# Designing a minibinder against a Chloroflexota N-acetyltransferase

A tryptophan on a β-strand was the most distinctive residue of this site, offering a broad aromatic face to an approaching helix. It belonged to an N-acetyltransferase domain-containing protein from Chloroflexota, and the sequence used may cover just one domain. Around it lay hydrophobic side chains, a loop bearing asparagines, and a scattering of charges.

Target sequence: MTLRRMRAEDLQAVVAIDQASFSLPWPARSFQFELNENPNSRLWVAEVTDAAGQPAIAGLLVLWKILDEGHIATVAVSEAYRRLGVGRKLLAAALLSAAQEGVTRSFLEVRASNTAAQTLYQRFGYIVEGVRRRYYKDNQEDALQMSLYRLDPAALQRLLEE

The starting design, an 87-residue minibinder: EKILEYFLEEVEKFDDAFDDPVFKFFEKFLEAIDRYITDEELSKKVKEKFDQFLETLNEAAKDGVPPADVIEAIIKLLHQLEKAAEQ

Predicted structure:
Amino acid sequence: MTLRRMRAEDLQAVVAIDQASFSLPWPARSFQFELNENPNSRLWVAEVTDAAGQPAIAGLLVLWKILDEGHIATVAVSEAYRRLGVGRKLLAAALLSAAQEGVTRSFLEVRASNTAAQTLYQRFGYIVEGVRRRYYKDNQEDALQMSLYRLDPAALQRLLEE
Amino acid sequence: EKILEYFLEEVEKFDDAFDDPVFKFFEKFLEAIDRYITDEELSKKVKEKFDQFLETLNEAAKDGVPPADVIEAIIKLLHQLEKAAEQ
Repeated sequence: MTLRRMRAEDLQAVVAIDQASFSLPWPARSFQFELNENPNSRLWVAEVTDAAGQPAIAGLLVLWKILDEGHIATVAVSEAYRRLGVGRKLLAAALLSAAQEGVTRSFLEVRASNTAAQTLYQRFGYIVEGVRRRYYKDNQEDALQMSLYRLDPAALQRLLEE
Repeated sequence: EKILEYFLEEVEKFDDAFDDPVFKFFEKFLEAIDRYITDEELSKKVKEKFDQFLETLNEAAKDGVPPADVIEAIIKLLHQLEKAAEQ
């Protein structure tokens, strides 16, 4: 598994994974904006070798670096590659890289019903600090606001290597 | 906070010009700027510059400026605000 920055040729795979993962997926033009037009964007993909020996994208993560903050905008893992630690390794790699750029804290929103994602974020030390009521427009679901106030490179490296 | 609400209201006038992730990015950017600036004088200057930009954007929107040009102008402004906040 290779954790790397997204390239233009990854766009179709990234869009497909996102569409399969979320009820409110990002349109392709939004990923194009992040890749080509947003200087604050840090796009990551997990590349694996499929059963046929060909490269495949197993997951994606978008982080926005704004001043000393890293905002996790979205994380998606292909169902075909679940339980391989793809989401954990993507998050660890993105946060390690962000820490090298001066990011010291990280924020995100997550659906109140998405306990798998919440459990992942809690492993990194994110804590719930608030609730945005009726945040998600599709079903009026609350969002949990989660914060990580210290990016510890040693801890992040351990999370990457597990 | 009032500046963020005003910004979002003005941008909604572009209808489907912006995707939800683009709006979310603008919102997160402004929230980060607000948290980062602890100097009240600098905070006031940044908010004033942002208010001036929003007024210009609102005037330009009535002239049918393409959505891509609007997004580019916002990105340039956000970059300027980020640099100012770091000083």

All structures and changes in binding described here came from computational prediction, and none was measured in a laboratory.

The binder's helix 2 lay across target W64 and I66, while its helix 4 reached target F33, P39, N40 and L67. Binder D19, in the loop before helix 2, formed a salt bridge with target R29 and a hydrogen bond with S30. Each candidate carried one or more binder mutations and was compared with the template, the best design up to that point.

## E82->F

The mutation E82->F ranked worse than the starting design. Binder E82, on helix 4, had hydrogen-bonded to target N40 and the backbone of L67 while resting against L67. Phenylalanine lay against target N38 and P39 instead. Its ring could make neither hydrogen bond, and the new packing apparently did not compensate.

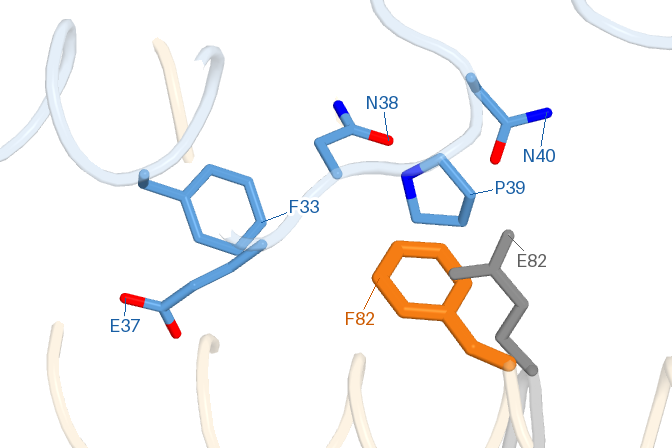
E82->F near target N38, P39 and N40, with the old binder laid onto the new pose; in close-ups the old side chain is gray, the new one orange and target residues blue. These views use one predicted model apiece and draw its polar contacts as dashes; only those that persist from model to model count as bonds in the text.

## A60->M

A60->M came out ahead in the prediction and became the template. Neither alanine nor methionine at this helix 3 position kept steady contact with the target, so the interface did not explain the gain. An effect on the binder's own packing was one possibility.

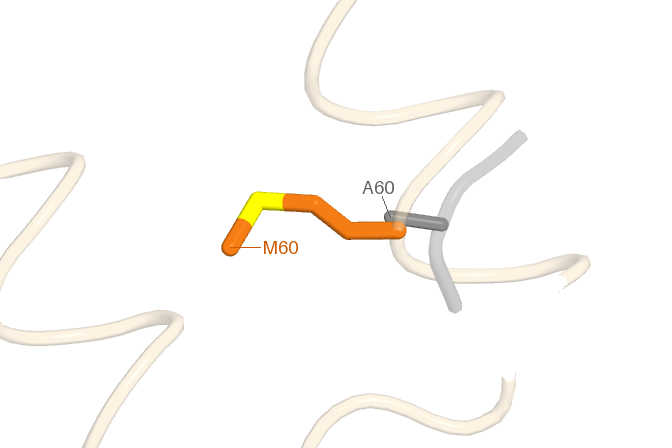
A60->M, with no target residue close enough to be drawn.

## K28->L + Y36->F + I75->V + E82->A

Together, K28->L + Y36->F + I75->V + E82->A were predicted to weaken binding greatly. Binder L28 still lay on target W64 and H71 but lacked the lysine's salt bridge to E109. Binder F36 and V75 kept their predecessors' partners, whereas A82 no longer reached the target. Binder D19 also let go of target R29 and S30, which passed to its neighbor D20. The lost polar contacts were plausible causes, though no mutation could be singled out.

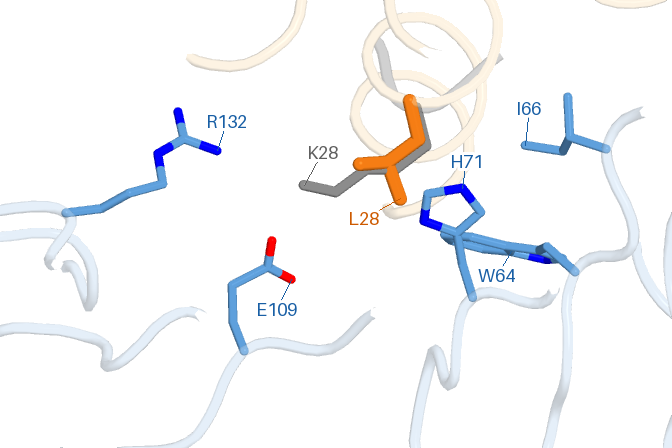
K28->L beside target W64, H71, E109 and R132.

## K24->Y + E82->G

The pair K24->Y + E82->G ranked far lower than the template. On helix 2, tyrosine kept the lysine's contact with target W64, added A73, and replaced the salt bridge to E109 with hydrogen bonds to H71 and E109. Glycine at binder position 82 gave up all of the glutamate's contacts, and it also tends to destabilize helices. Any benefit from the tyrosine may have been masked.

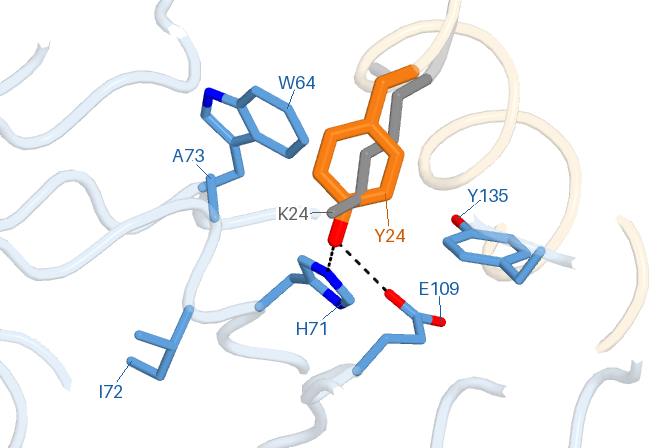
K24->Y among target W64, H71, A73 and E109.

## E82->D

E82->D fell far behind in the prediction. Aspartate kept the negative charge but was shorter by a methylene group, and it made no steady contact with target N40 or L67. Farther away, binder D19 left target R29 and S30. This isolated change suggested that position 82 needed reach, and that charge alone was insufficient.

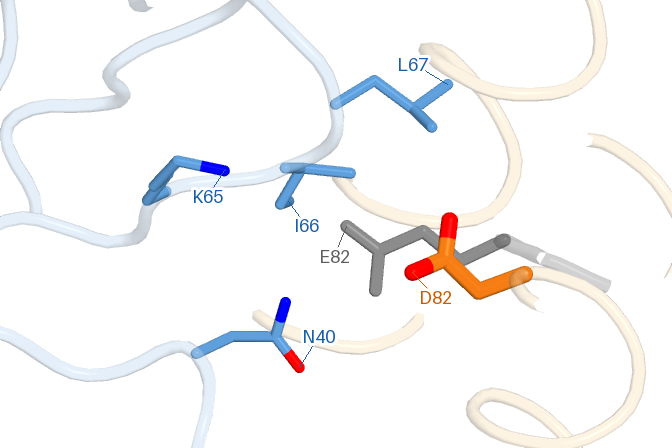
E82->D near target N40, I66 and L67.

## F25->Y + E27->R + R35->F + E86->I

The candidate with F25->Y + E27->R + R35->F + E86->I ranked worse. Binder Y25 retained the phenylalanine's place among target N38, N40, W64 and I66 and added a hydrogen bond to N40, while binder I86 stayed on target L67. Binder R27 paired with target E109 and hydrogen-bonded to Y135, but put a positive charge beside R132, formerly its salt-bridge partner. Binder F35 lost the arginine's bridge to target E69. These disrupted charge pairs may have outweighed the additions.

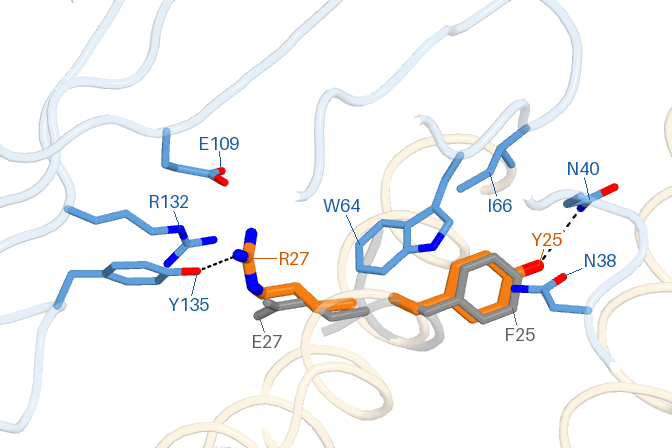
F25->Y + E27->R with target N40, W64, E109, R132 and Y135.

## E82->Q

With E82->Q the ranking was essentially unchanged, and the template was kept. Glutamine still rested against target L67, although the glutamate's hydrogen bonds were absent. Set beside the aspartate result, this suggested that a polar side chain of the right length mattered more than the charge or those particular bonds.

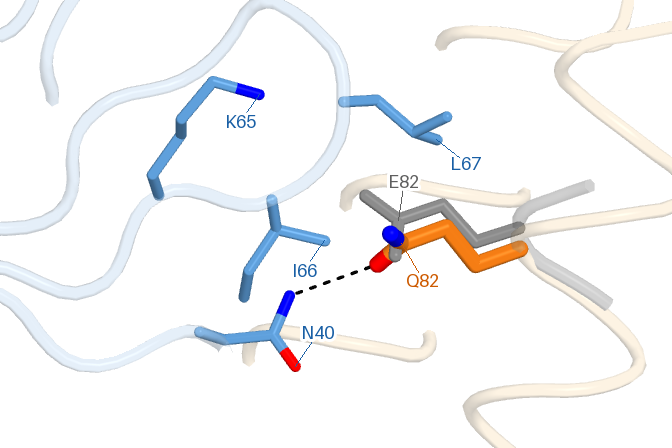
E82->Q beside target N40, I66 and L67.

## E72->K

E72->K made no appreciable difference to predicted binding and was not adopted. The helix 4 glutamate had no steady target partner, and lysine only grazed target E37. Opposite charges at an exposed rim often contribute little, because water screens them.

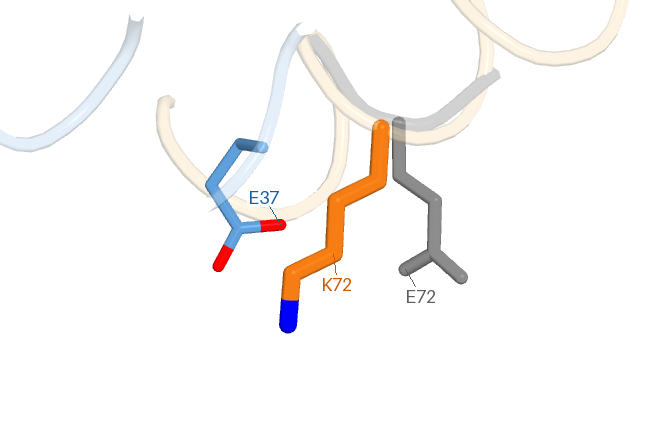
E72->K near target E37.

## A32->K

A32->K was predicted to impair binding severely. The helix 2 alanine had sat against target I66. Lysine kept that contact, extended to L67 and formed salt bridges with D68 and E69, but it also approached the positive R105. Binder D19 meanwhile lost its hold on target P27, R29 and S30. Crowding or repulsion may have offset the new salt bridges, a reminder that extra contacts need not make a better design.

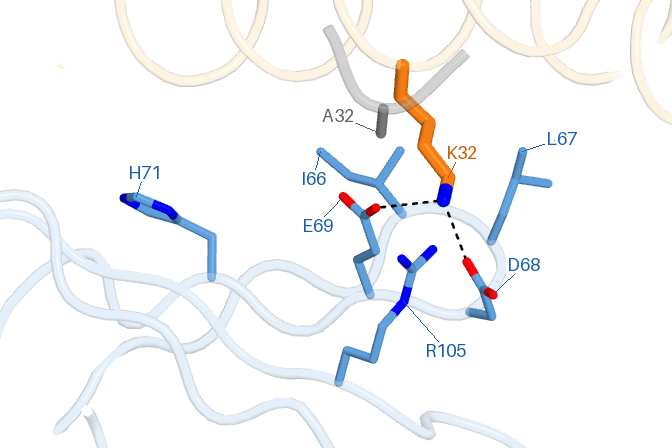
A32->K among target I66, D68, E69 and R105.

## F25->Y + K28->A

Combining F25->Y + K28->A gave a lower rank. Binder Y25 again kept the ring's packing and added a hydrogen bond to target N40. Binder A28 still touched target W64 and H71, shedding both the lysine's attraction to E109 and its closeness to the like-charged R132. Both candidates containing Y25 had fallen behind, which cast suspicion on its hydroxyl without isolating it.

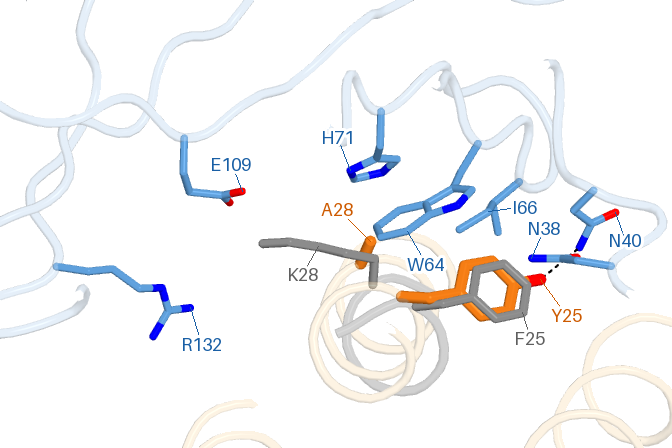
F25->Y + K28->A with target N40, W64, I66 and H71.

## K24->V + F25->Q

K24->V + F25->Q came out far behind in the prediction. Binder V24 stayed on target W64 but could not pair with E109. Binder Q25 touched W64 and hydrogen-bonded to target E34 and N38, yet lost the phenylalanine's packing against N40 and I66. Removing an aromatic ring from this partly hydrophobic patch was a likely cost, though the valine may have contributed.

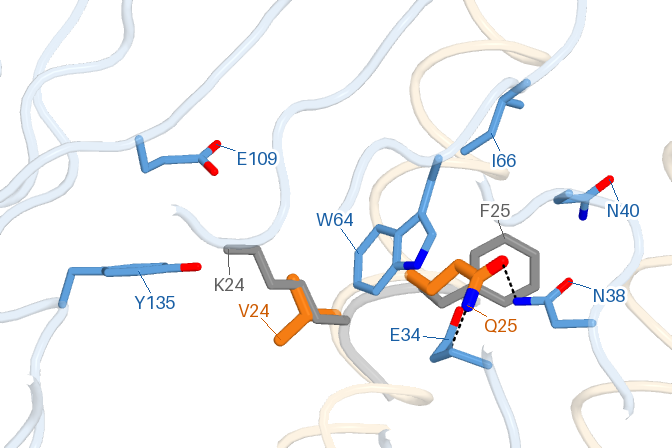
K24->V + F25->Q near target E34, N38, W64 and I66.

## I71->W

The single mutation I71->W ranked worse. Isoleucine and tryptophan at this helix 4 position both lay against target F33, so the larger ring gained no new partner. Elsewhere, binder I33 lost touch with target L67. The added bulk may have disturbed how the helices settled.

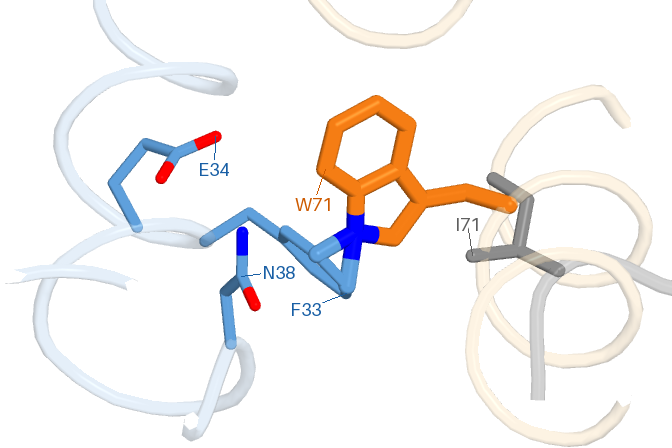
I71->W beside target F33, E34 and N38.

## D19->H + P21->E + R35->A + Y36->V

A much lower rank followed D19->H + P21->E + R35->A + Y36->V. Binder H19 kept the hydrogen bond to target S30 but lost the salt bridge to R29. Binder E21 stayed on target W26 and S30, adding a hydrogen bond to the latter. At the far end of helix 2, A35 lost the bridge to target E69, and V36 kept target L67 but not D68. The binder shifted on the target, perhaps because both ends of the helix had been loosened.

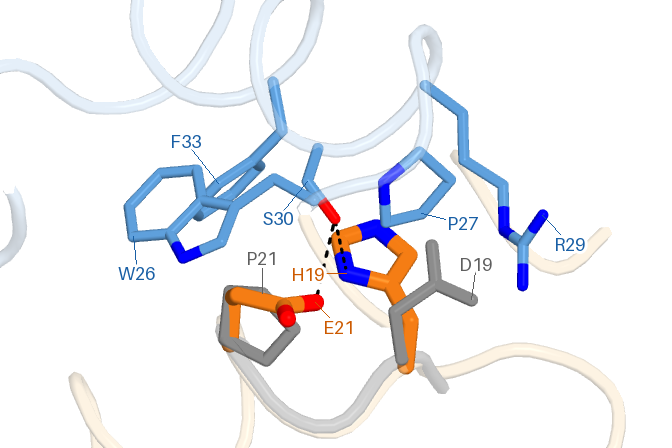
D19->H + P21->E against target W26, R29 and S30.

## K24->R + H79->Q

K24->R + H79->Q was predicted to strengthen binding, and both mutations entered the template. Binder R24 remained on target W64 and exchanged the lysine's salt bridge to E109 for hydrogen bonds to Y135 and the backbone of A73. On helix 4, Q79 kept the histidine's contact with target P39 and added a hydrogen bond to N40. Each added polar contacts while preserving packing, so either could have supplied the gain.

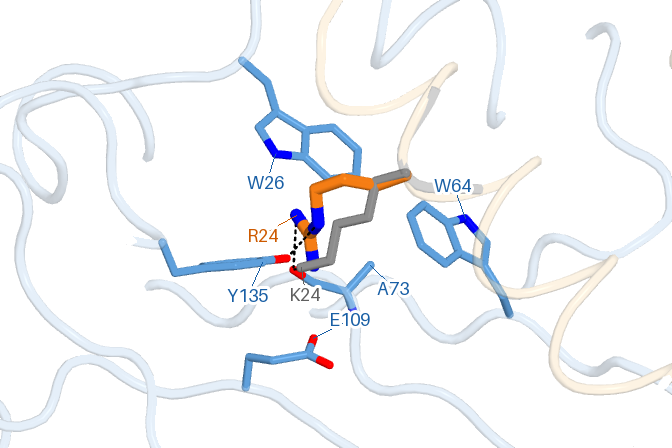
K24->R among target W64, A73, E109 and Y135.

## E27->P + E82->L

Against the updated template, E27->P + E82->L ranked far worse. Proline removed the salt bridge to target R132, which binder E31 took up, and probably strained helix 2 because it lacks a backbone NH. Binder L82 still touched target L67 but could not make the glutamate's hydrogen bonds. The shares of the two mutations could not be separated.

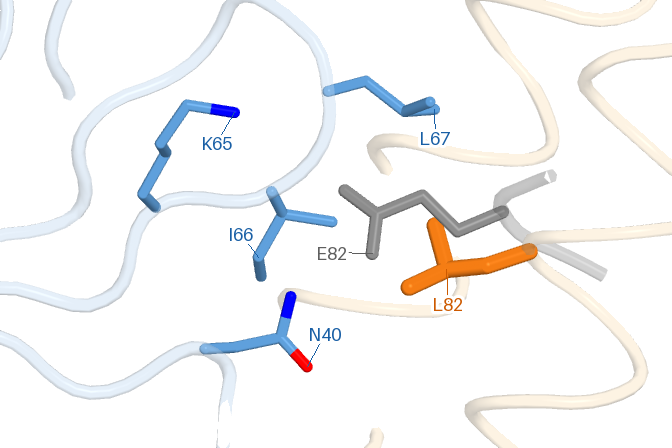
E82->L near target N40, I66 and L67.

## E27->I + I33->V + R35->M + I75->Y

The set E27->I + I33->V + R35->M + I75->Y came out behind in the prediction. Binder I27 and M35 gave up salt bridges to target R132 and E69, although binder E31 again paired with R132. Binder V33 rested on target L67, which the isoleucine had only brushed in this template. Binder Y75 kept target F33 and exchanged P39 for N38. The modest changes in packing seemed a poor return for the lost charge pairs.

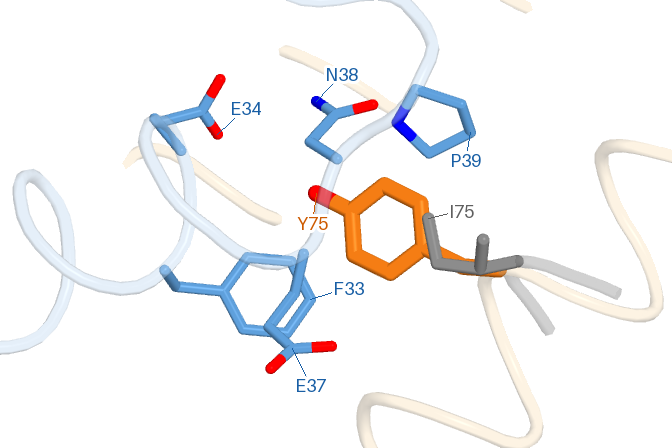
I75->Y beside target F33, N38 and P39.

## K28->A + F29->A + E82->Q + A84->I

K28->A + F29->A + E82->Q + A84->I was predicted to improve binding, and all four mutations were carried forward. Binder A28 kept target W64 and H71 while losing the lysine's bridge to E109 and its proximity to R132. Binder A29 kept target I66 but, unlike the phenylalanine, did not reach N40. Binder Q82 hydrogen-bonded to target N40 and lay against I66 and L67, without the glutamate's backbone bond. Position 84 had no steady target contact before or after.

New contacts joined binder E31 to target R132, binder A32 to target E69, and binder R35 to target F107. The smaller side chains may have let helix 2 settle more closely. Yet K28->A had earlier appeared in a lower-ranked pair and E82->Q alone had been neutral, so the credit belonged to the combination.

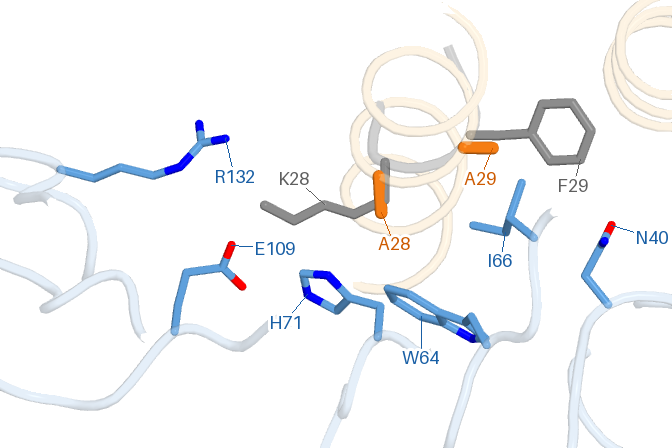
K28->A + F29->A with target N40, W64, I66 and H71.

## The resulting design

The best design overall carried K24->R + K28->A + F29->A + A60->M + H79->Q + E82->Q + A84->I. It ranked far higher than the start, and its interface was predicted with confidence.

Final sequence: EKILEYFLEEVEKFDDAFDDPVFRFFEAALEAIDRYITDEELSKKVKEKFDQFLETLNEMAKDGVPPADVIEAIIKLLQQLQKIAEQ

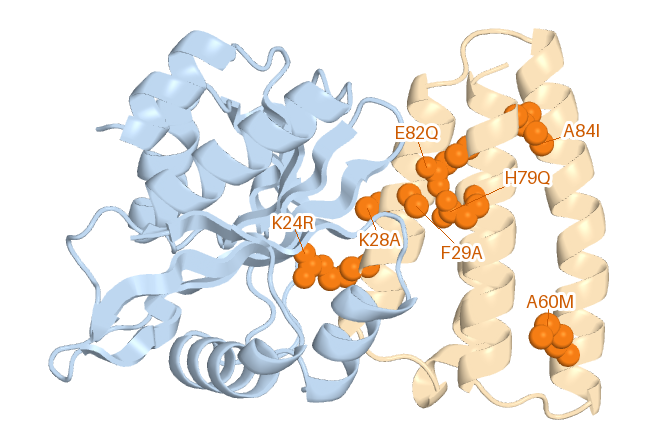
The whole final complex, with the target pale blue, the binder pale orange and side chains that differ from the start as orange spheres.

## What this target wanted from a binder

The predictions favored a helix 2 laid closely across target W64, H71 and I66, with arginine at binder position 24, phenylalanine at 25 and alanines at 28, 29 and 32. Only position 32 among these was tested alone, and it rejected lysine. Binder I71 and I75 covered target F33, where tryptophan at 71 was disfavored, and binder I33 and Y36 met target L67.

Near target N40, the predictions favored long polar side chains: glutamine at binder position 79, and glutamate or glutamine at 82. Aspartate and phenylalanine at 82 each ranked lower alone, as did combinations containing alanine, glycine or leucine there.

Around the edges, the best design paired binder D19 with target R29, binder D20 with target K137, binder E27 and E31 with target R132, and binder R35 with target E69. Every candidate that replaced D19, E27 or R35 fell behind, though always alongside other mutations. The predictions thus favored keeping those charges and avoiding extra bulk where the fit was already close.